Side-chain substitutions in a minibinder against an SRPBCC family protein

The target was an SRPBCC family protein from Niallia.

Target sequence: MLADIKKVEEGYTAIFKRNFRYNAEQVWSALTDNEKLTAWFHNLEAEDLRIGGNIRFYMRDGTNTSIEMKILDFKEGVLLEYEWGEGSVRFEVAPSKAGSSLVLCEIFPNWTDHTPKDIAGWHASLEVLSSLLDGKVIEFPMERWEDLFKNYQQIKP

Starting minibinder: MRKFTRNEIENLFEEFLEIFKAEGYSVEEVAEAFKEFIKEESGQDFTIEELLRMRLGVFVALR

Backbone model:
Amino acid sequence: MLADIKKVEEGYTAIFKRNFRYNAEQVWSALTDNEKLTAWFHNLEAEDLRIGGNIRFYMRDGTNTSIEMKILDFKEGVLLEYEWGEGSVRFEVAPSKAGSSLVLCEIFPNWTDHTPKDIAGWHASLEVLSSLLDGKVIEFPMERWEDLFKNYQQIKP
Amino acid sequence: MRKFTRNEIENLFEEFLEIFKAEGYSVEEVAEAFKEFIKEESGQDFTIEELLRMRLGVFVALR
């Protein structure tokens, strides 16, 4: 349920594993089709899906302020990795007997007081993604995020 | 010594965001004010993009 957190050579990883009853193409489209992507992570838009392309993070604060996040690795239907903060996020989608699997690996160079908030943010966002696949768009679950933050804050890598 | 650690920078920027976003300032406006504050207090000089990138996970949770 919680991410598996490991210390590695480049810093730290948080690894989320999720199984879905939906096929890999449905899960992949939730990562790459902007109507679906913005429904579970409203800041993100895919602009150029290739290695060296980008995902864009909009502040969504009534301005056009945004950050271009470089795509570090890409294989259509299978793999998407892009910059996130000073590290990266890597999504791997695979078919399974019951539908599909998703692995999200976040890499951070440093562990700070912010890190558990970031991990909890991805955890809560994956819950919104799961609801989207079930056909229900929900708001970001702030109370759930606060509980997750407390849990991740207690993990001392 | 006036230099802030990375953790201190992140925590202080979060405080600025919490206070000023509630008052209707944009994230970029807060980042600009914060950049000036840190430069005055410590001589450390960040770009707006550097500040925005260090807090992405917070922006998700704070919206």
């Amino acid at each position: 349920m919680l991410a598996d957190i490991k210390k590695v050579e480049e810093g730290y990883t948080a690894i989320f594993k999720r199984n879905f009853r939906y096929n890999a193409e449905q899960v992949w489209s939730a990562l790459t089709d902007n109507e679906k992507l913005t429904a579970w992570f409203h800041n993100l838009e895919a602009e150029d899906l290739r290695i060296g392309g980008n995902i864009r993070f909009y502040m969504r604060d009534g301005t056009n302020t945004s950050i271009e996040m470089k795509i570090l690795d890409f294989k259509e239907g299978v793999l998407l990795e892009y910059e996130w903060g000073e590290g990266s996020v890597r999504f791997e989608v695979a078919p399974s007997k019951a539908g599909s699997s998703l692995v999200l690996c976040e890499i951070f160079p440093n562990w700070t007081d912010h890190t558990p908030k970031d991990i909890a943010g991805w955890h809560a966002s994956l819950e919104v993604l799961s609801s989207l696949l079930d056909g229900k768009v929900i708001e970001f679950p702030m109370e759930r995020w606060e509980d997750l933050f407390k849990n991740y804050q207690q993990i001392k890598p | 010594m006036r230099k802030f650690t990375r953790n201190e920078i992140e925590n202080l920027f979060e405080e600025f965001l919490e206070i000023f976003k509630a008052e209707g300032y944009s994230v970029e406006e807060v980042a600009e004010a914060f950049k000036e504050f840190i430069k005055e207090e410590s001589g450390q000089d960040f770009t707006i993009e550097e500040l925005l990138r260090m807090r992405l996970g917070v922006f998700v949770a704070l919206r």

All structures and outcomes described here were predicted by computation, and none was measured in the laboratory.

The first mutant, L52M+R53Y, was expected to be a much weaker binder than the starting sequence, which remained the working design. In the binder's third helix, methionine kept leucine's packing against target M59 and I67 and added T65. Tyrosine kept arginine's hydrogen bond to the target E68 backbone, but turned its salt bridge with E83 into a hydrogen bond. These modest changes did not explain so large a loss.

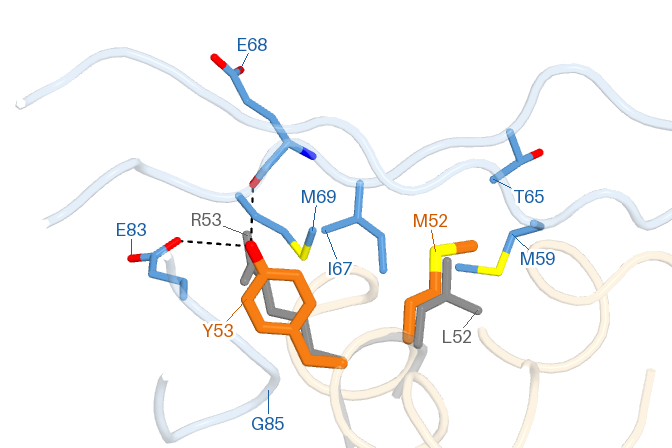
L52M+R53Y near target M59, I67, E68 and E83, with old side chains gray, new ones orange and target residues blue. These views use one predicted model apiece and draw its polar contacts as dashes; the text goes by what most predictions agree on, which may be fewer bonds.

M54L+R63F left predicted binding about the same and was not kept. Binder M54, in the third helix, had only grazed target H114, and leucine found no lasting partner. At the binder's C terminus, arginine and phenylalanine alike just brushed target H42, so both positions appeared peripheral.

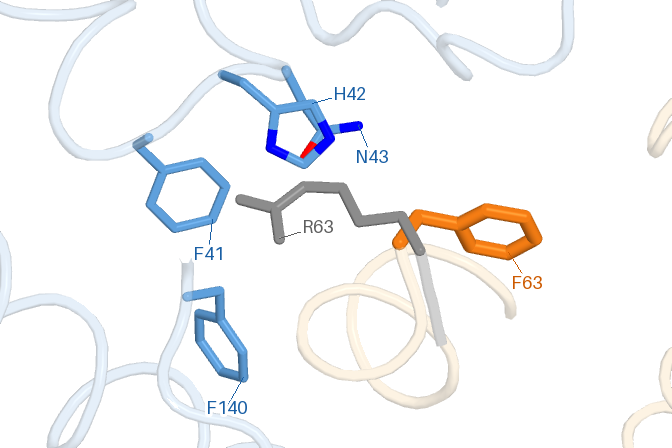
R63F beside target F41, H42, N43 and F140.

N7D+V27T+E49H was expected to be a far weaker binder. In the binder's first helix, D7 put a negative charge beside target D113, whose side chain lost its hydrogen bonds from binder positions 7 and 11. T27, in the second helix, stayed against target M59 but traded packing on D61 for another hydrogen bond, while binder H49 settled against target I67. No single substitution could be blamed.

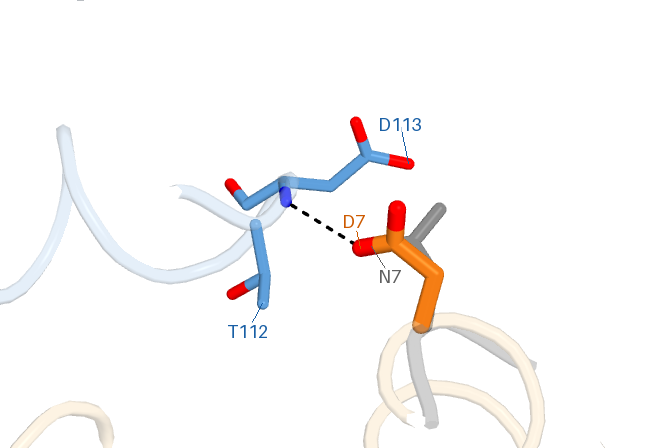
N7D beside target T112 and D113.

With E28L+M54F+G57H, the expectation was a binder of similar strength, and the working design stood. Leucine gave up the hydrogen bond and packing between binder E28 and target T65. In exchange, binder F54 lay against target E86, and H57, in the binder's fourth helix, reached target D118, which glycine had scarcely touched. Gains and losses may have cancelled.

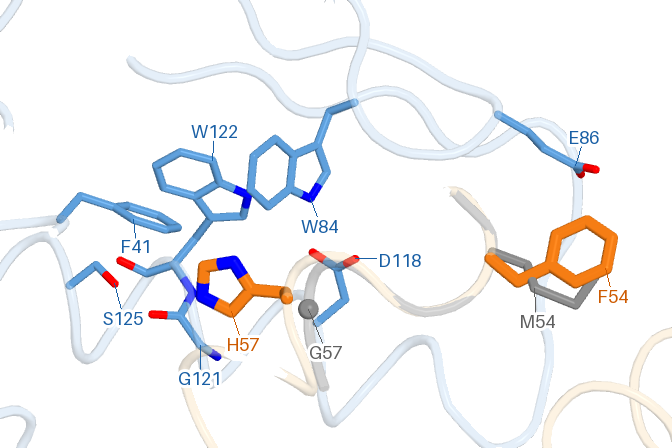
M54F+G57H among target W84, E86, D118 and W122.

N7D+E10D was expected to be neither a stronger nor a weaker binder, and was set aside. Binder D7 again faced the like charge of target D113 while holding its backbone, and the shorter D10 lost glutamate's hydrogen bond to target T112. This tolerance suggested that N7D alone had not caused the earlier loss with V27T+E49H.

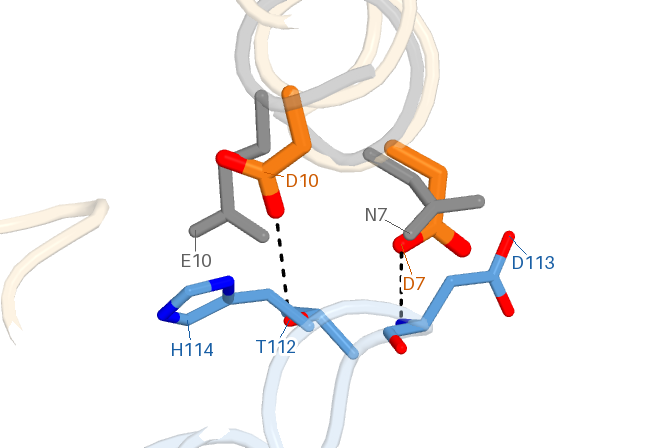
N7D+E10D next to target T112, D113 and H114.

For E10S+L56E+A61M, a much weaker binder was expected, and the complex could not be modelled reliably. In the working design, binder L56 lay against target F57 and W84, binder A61 against target W145, and binder E10 against target T112. Burying a carboxylate between aromatic rings is costly, which made L56E a plausible cause, though it was not tested alone.

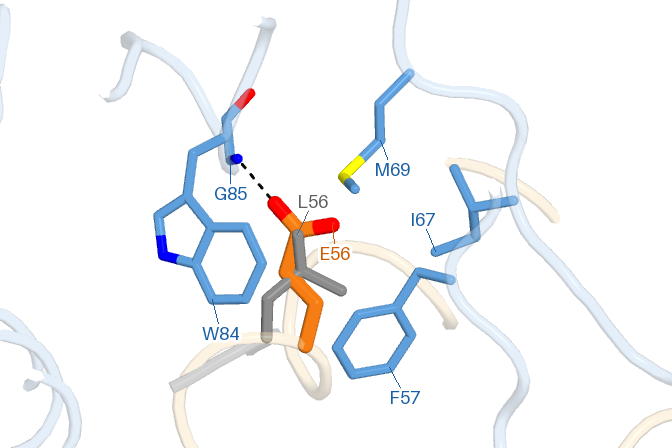
L56E with target F57, I67, M69 and W84.

E14L+E28G+G57A made no appreciable difference to expected binding and was not adopted. The binder lost the salt bridge from E14 to target K117 and the hydrogen bond from E28 to target T65, while its new A57 packed against target D118. Either those polar contacts mattered little, or gains elsewhere made up for them.

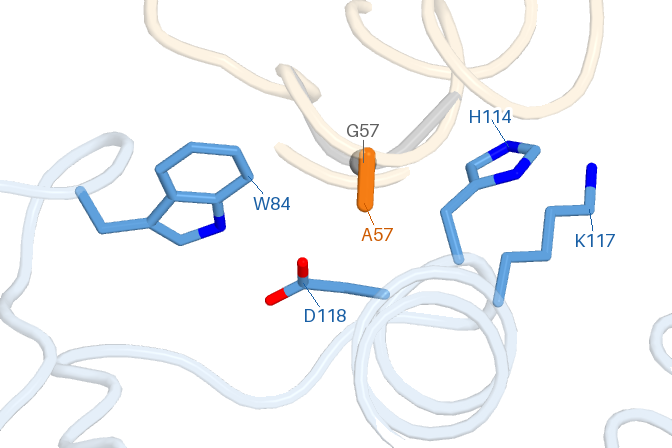
G57A near target W84, H114, K117 and D118.

The mutant N7V+R53P+R63Y was expected to be a far weaker binder, and its placement on the target was uncertain. Valine could not supply the side-chain hydrogen bonding of binder N7 to target D113. Proline removed the binder side chain that had reached target I67, E68 and E83 and, lacking a backbone amide hydrogen, may also have distorted the third helix.

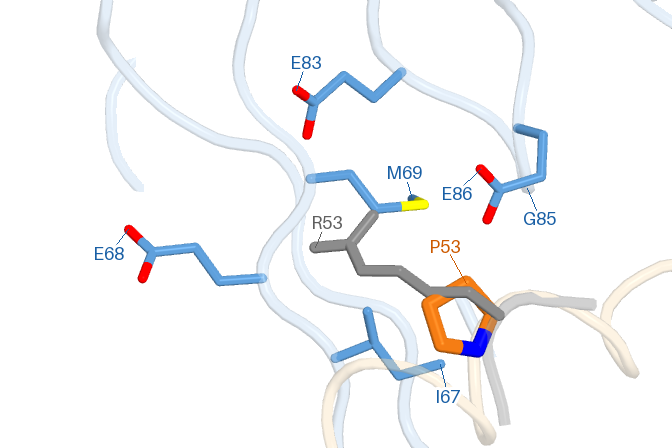
R53P with target I67, E68, E83 and G85.

E28T+L52Y+R63N yielded what was expected to be a weaker binder. Binder T28 formed hydrogen bonds with target D61, T63 and T65, and binder Y52 packed against target M59, T65 and I67, while the terminal asparagine made only glancing contacts. However, binder R53 no longer rested on target I67, perhaps displaced by the bulky tyrosine. The added hydrogen bonds brought no net benefit.

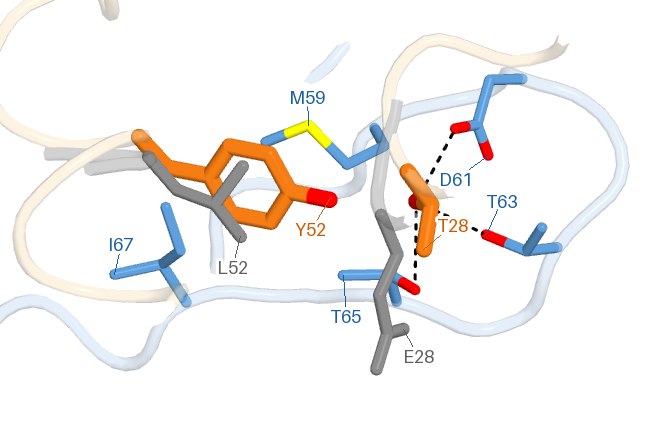
E28T+L52Y beside target M59, D61, T63, T65 and I67.

L52Q+M54L+R55A was expected to be a weaker binder than the working design. Glutamine still lay against target M59 and I67, but brought a polar amide to a hydrophobic patch. In the loop before the binder's fourth helix, alanine lost the hydrogen bond and packing of R55 with target H114. Either could have mattered, whereas M54L had been tolerated in an earlier mutant.

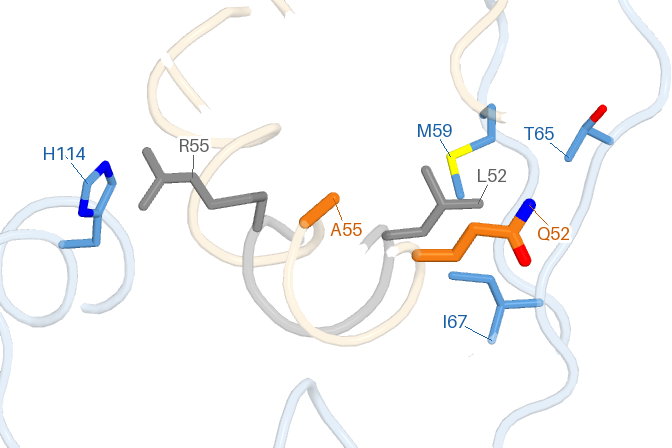
L52Q+R55A near target M59, I67 and H114.

From R6K+V27K+L52S, a much weaker binder was expected, with no dependable model of the complex. Binder V27 and L52 had both covered target M59, and replacing them with a charged and a small polar residue probably dismantled that hydrophobic contact. Whether lysine could preserve the salt bridge from binder R6 to target E86 remained unknown.

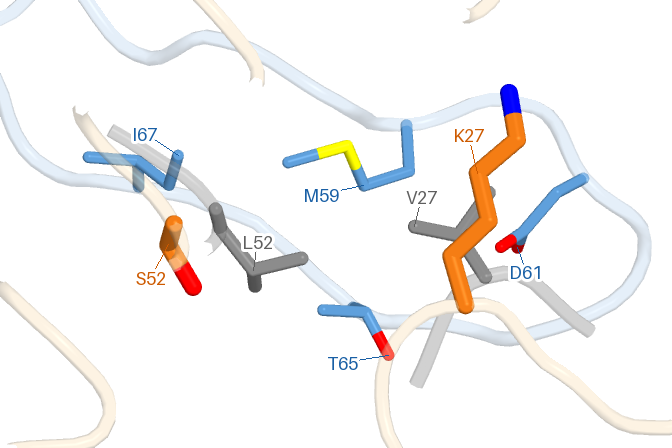
V27K+L52S with target M59, D61, T65 and I67.

V27E+L52F+A61V was expected to bind far more weakly. Binder E27 kept valine's contacts but placed an acid near target D61, and binder F52 spread over target M59, T65 and I67. In the fourth helix, V61 lost alanine's packing against target W145. Charge repulsion, crowding and the lost contact were all possible causes, and the starting sequence remained the working design.

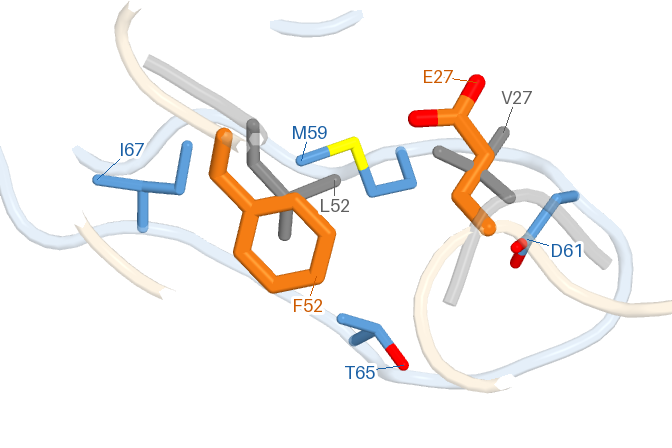
V27E+L52F beside target M59, D61, T65 and I67.

G57F+A61L was expected to be a stronger binder and became the working design. Where glycine had offered almost nothing, the binder's new F57 packed against target F41, W84, D118, G121, W122 and F140. One helical turn along, binder L61 kept the contact with target W145 and added F140 and M142. Filling this largely aromatic pocket with hydrophobic side chains probably accounted for the gain, although the share of each substitution was not separated.

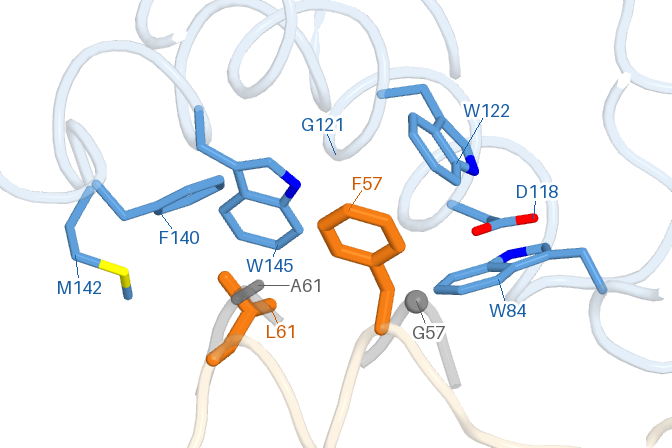
G57F+A61L among target W84, W122, F140, M142 and W145.

Built on that design, N7Q+E18K+R53K was expected to be a stronger binder still, and all three substitutions were carried forward. Binder Q7 preserved the hydrogen bonds to target D113 and added packing on T112, while binder E10 and E14 engaged target H114. Binder K53 held target I67 and the E68 backbone without the salt bridge to E83, which thus appeared dispensable. Binder K18 had no lasting target contact. A better-seated first helix was one possible explanation.

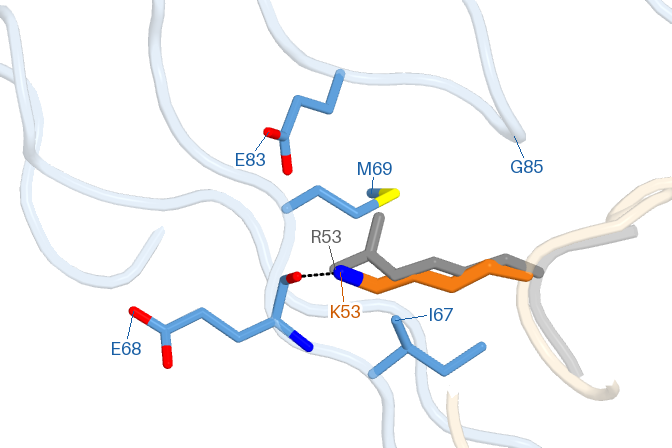
R53K near target I67, E68, E83 and G85.

R55K+F57L+V60N was expected to be a weaker binder than this new working design. At binder position 57, leucine held none of phenylalanine's pocket contacts. Binder K55 lost arginine's hydrogen bonds to target T112 and T115 and lay instead against target F57 and W84. Polar N60 in the binder touched target W145 in place of F41, F57 and F140. Together the substitutions seemed to unseat the fourth helix.

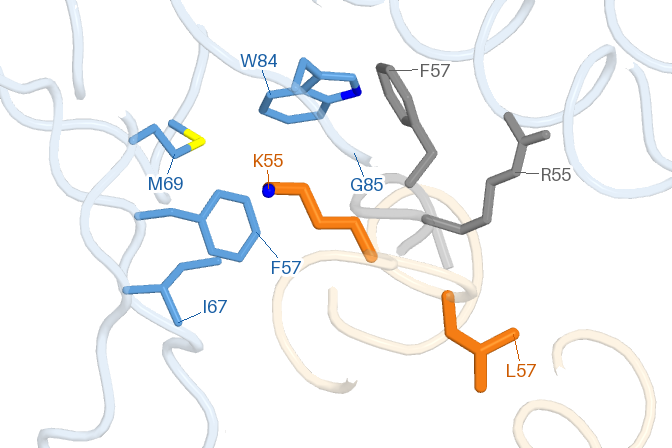
R55K+F57L, with the old binder laid onto the new pose, near target F57, I67, M69 and W84.

For L56I+F57L+F59N, the expectation was a weaker binder. The binder shifted on the target, and none of the three new side chains made a lasting contact. Besides the pocket contacts of position 57, it lost the packing of L56 on target F57 and W84, and of F59 on target F57 and M59. Since isoleucine and leucine are themselves hydrophobic, shape may have mattered as well as polarity.

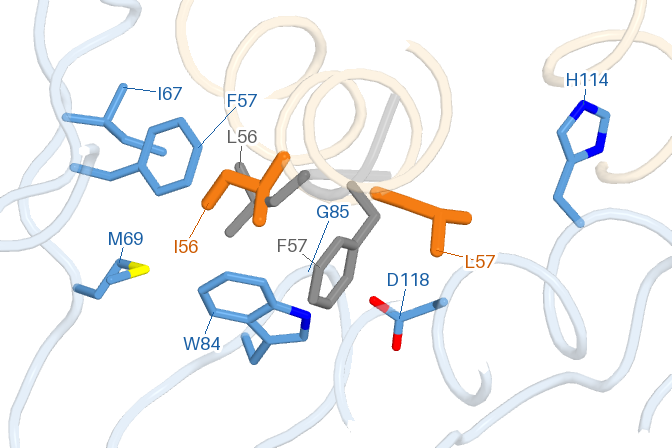
L56I+F57L near target F57, W84, H114 and D118.

R6V+R63N was expected to be a much weaker binder. Valine abolished the salt bridge between R6, in the binder's first helix, and target E86, and binder R55 also lost its hydrogen bonds to target T112 and T115. Because the terminal residue hardly met the target before or after, R6V was the likelier cause.

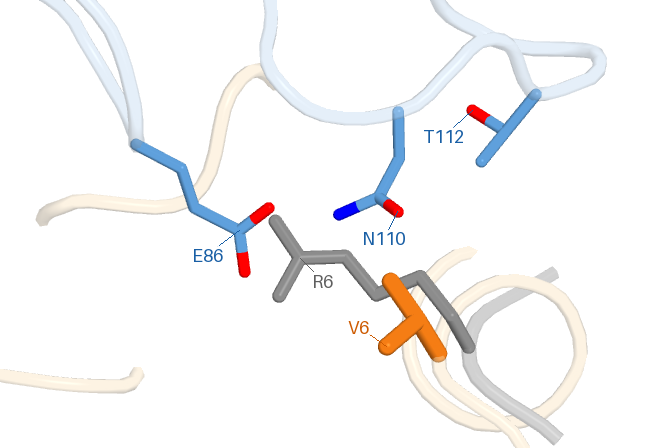
R6V beside target E86, N110 and T112.

With E10R+N11D, predicted binding became far weaker. Binder R10 left target T112 and H114 for a salt bridge with E86, and binder D11 lost asparagine's hydrogen bond to target H114. Binder Q7 and E14 also gave up hydrogen bonds, to the target D113 backbone and H114 respectively. A new ion pair apparently could not replace this polar network.

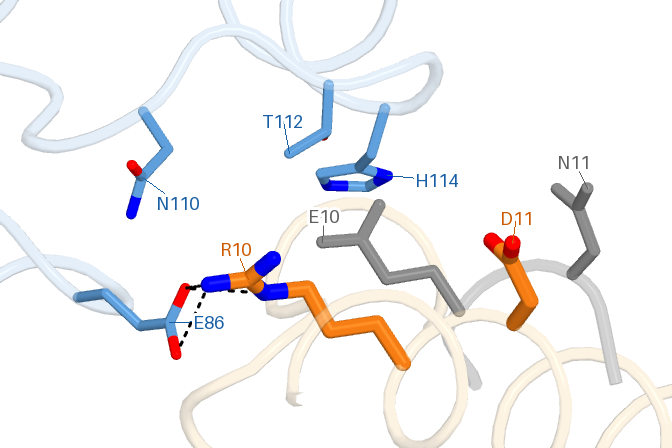
E10R+N11D near target E86, N110, T112 and H114.

K53Q+M54A+L61Y was expected to be a much weaker binder. Binder Q53 stayed on target I67 but lost the positive charge and the hydrogen bond to the E68 backbone, while binder A54 had no lasting partner. Binder Y61 kept target M142 and W145 but exchanged F140 for K117. The lost hydrogen bond, or a poorer fit of tyrosine at the pocket's edge, may have been responsible.

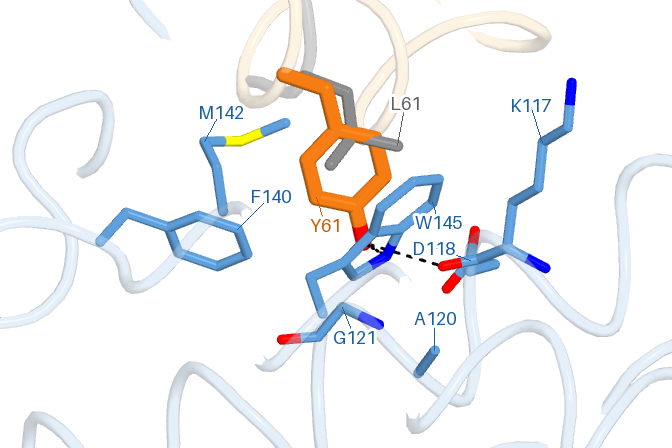
L61Y among target K117, F140, M142 and W145.

The best design overall carried N7Q+E18K+R53K+G57F+A61L. It was expected to be a much stronger binder than the starting sequence, and its interface was predicted with confidence.

Final minibinder: MRKFTRQEIENLFEEFLKIFKAEGYSVEEVAEAFKEFIKEESGQDFTIEELLKMRLFVFVLLR

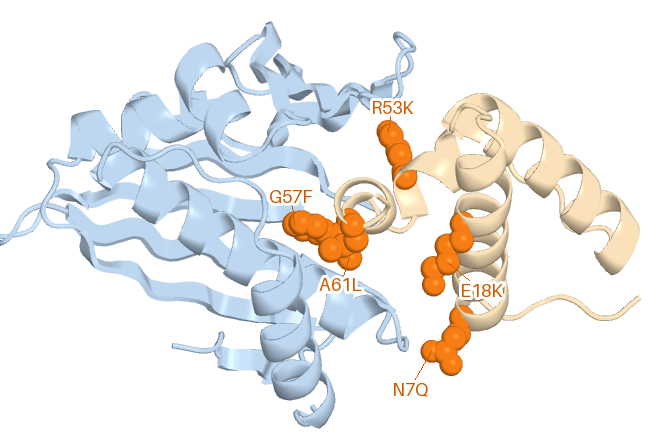
The whole final complex, with the target pale blue, the binder pale orange and side chains that differ from the start as orange spheres.

Taken together, the predictions favored a binder with a hydrophobic fourth helix: phenylalanine at 57 in the pocket lined by target F41, W84 and W122, and leucine at 61 against target F140, M142 and W145. Binder L56, F59 and V60 completed that face around the target's own F57. Alongside it, the favored residues were aliphatic V27 and L52 over target M59. Every mutant that replaced either was expected to bind more weakly, though each also carried other substitutions.

Around this core, the predictions favored specific polar partners: binder R6 for target E86, binder Q7, E10, N11 and E14 for the target stretch from T112 to K117, and binder R55 for target T112, H114 and T115. At binder position 53 they favored a long, basic side chain that crossed target I67 to reach the E68 backbone. Binder positions 14, 28, 54 and 63 appeared more tolerant of change. The combinations to avoid were those that put charged or polar residues on the hydrophobic face, placed proline in the third helix, removed R6, or traded the first helix's hydrogen bonds for a new salt bridge.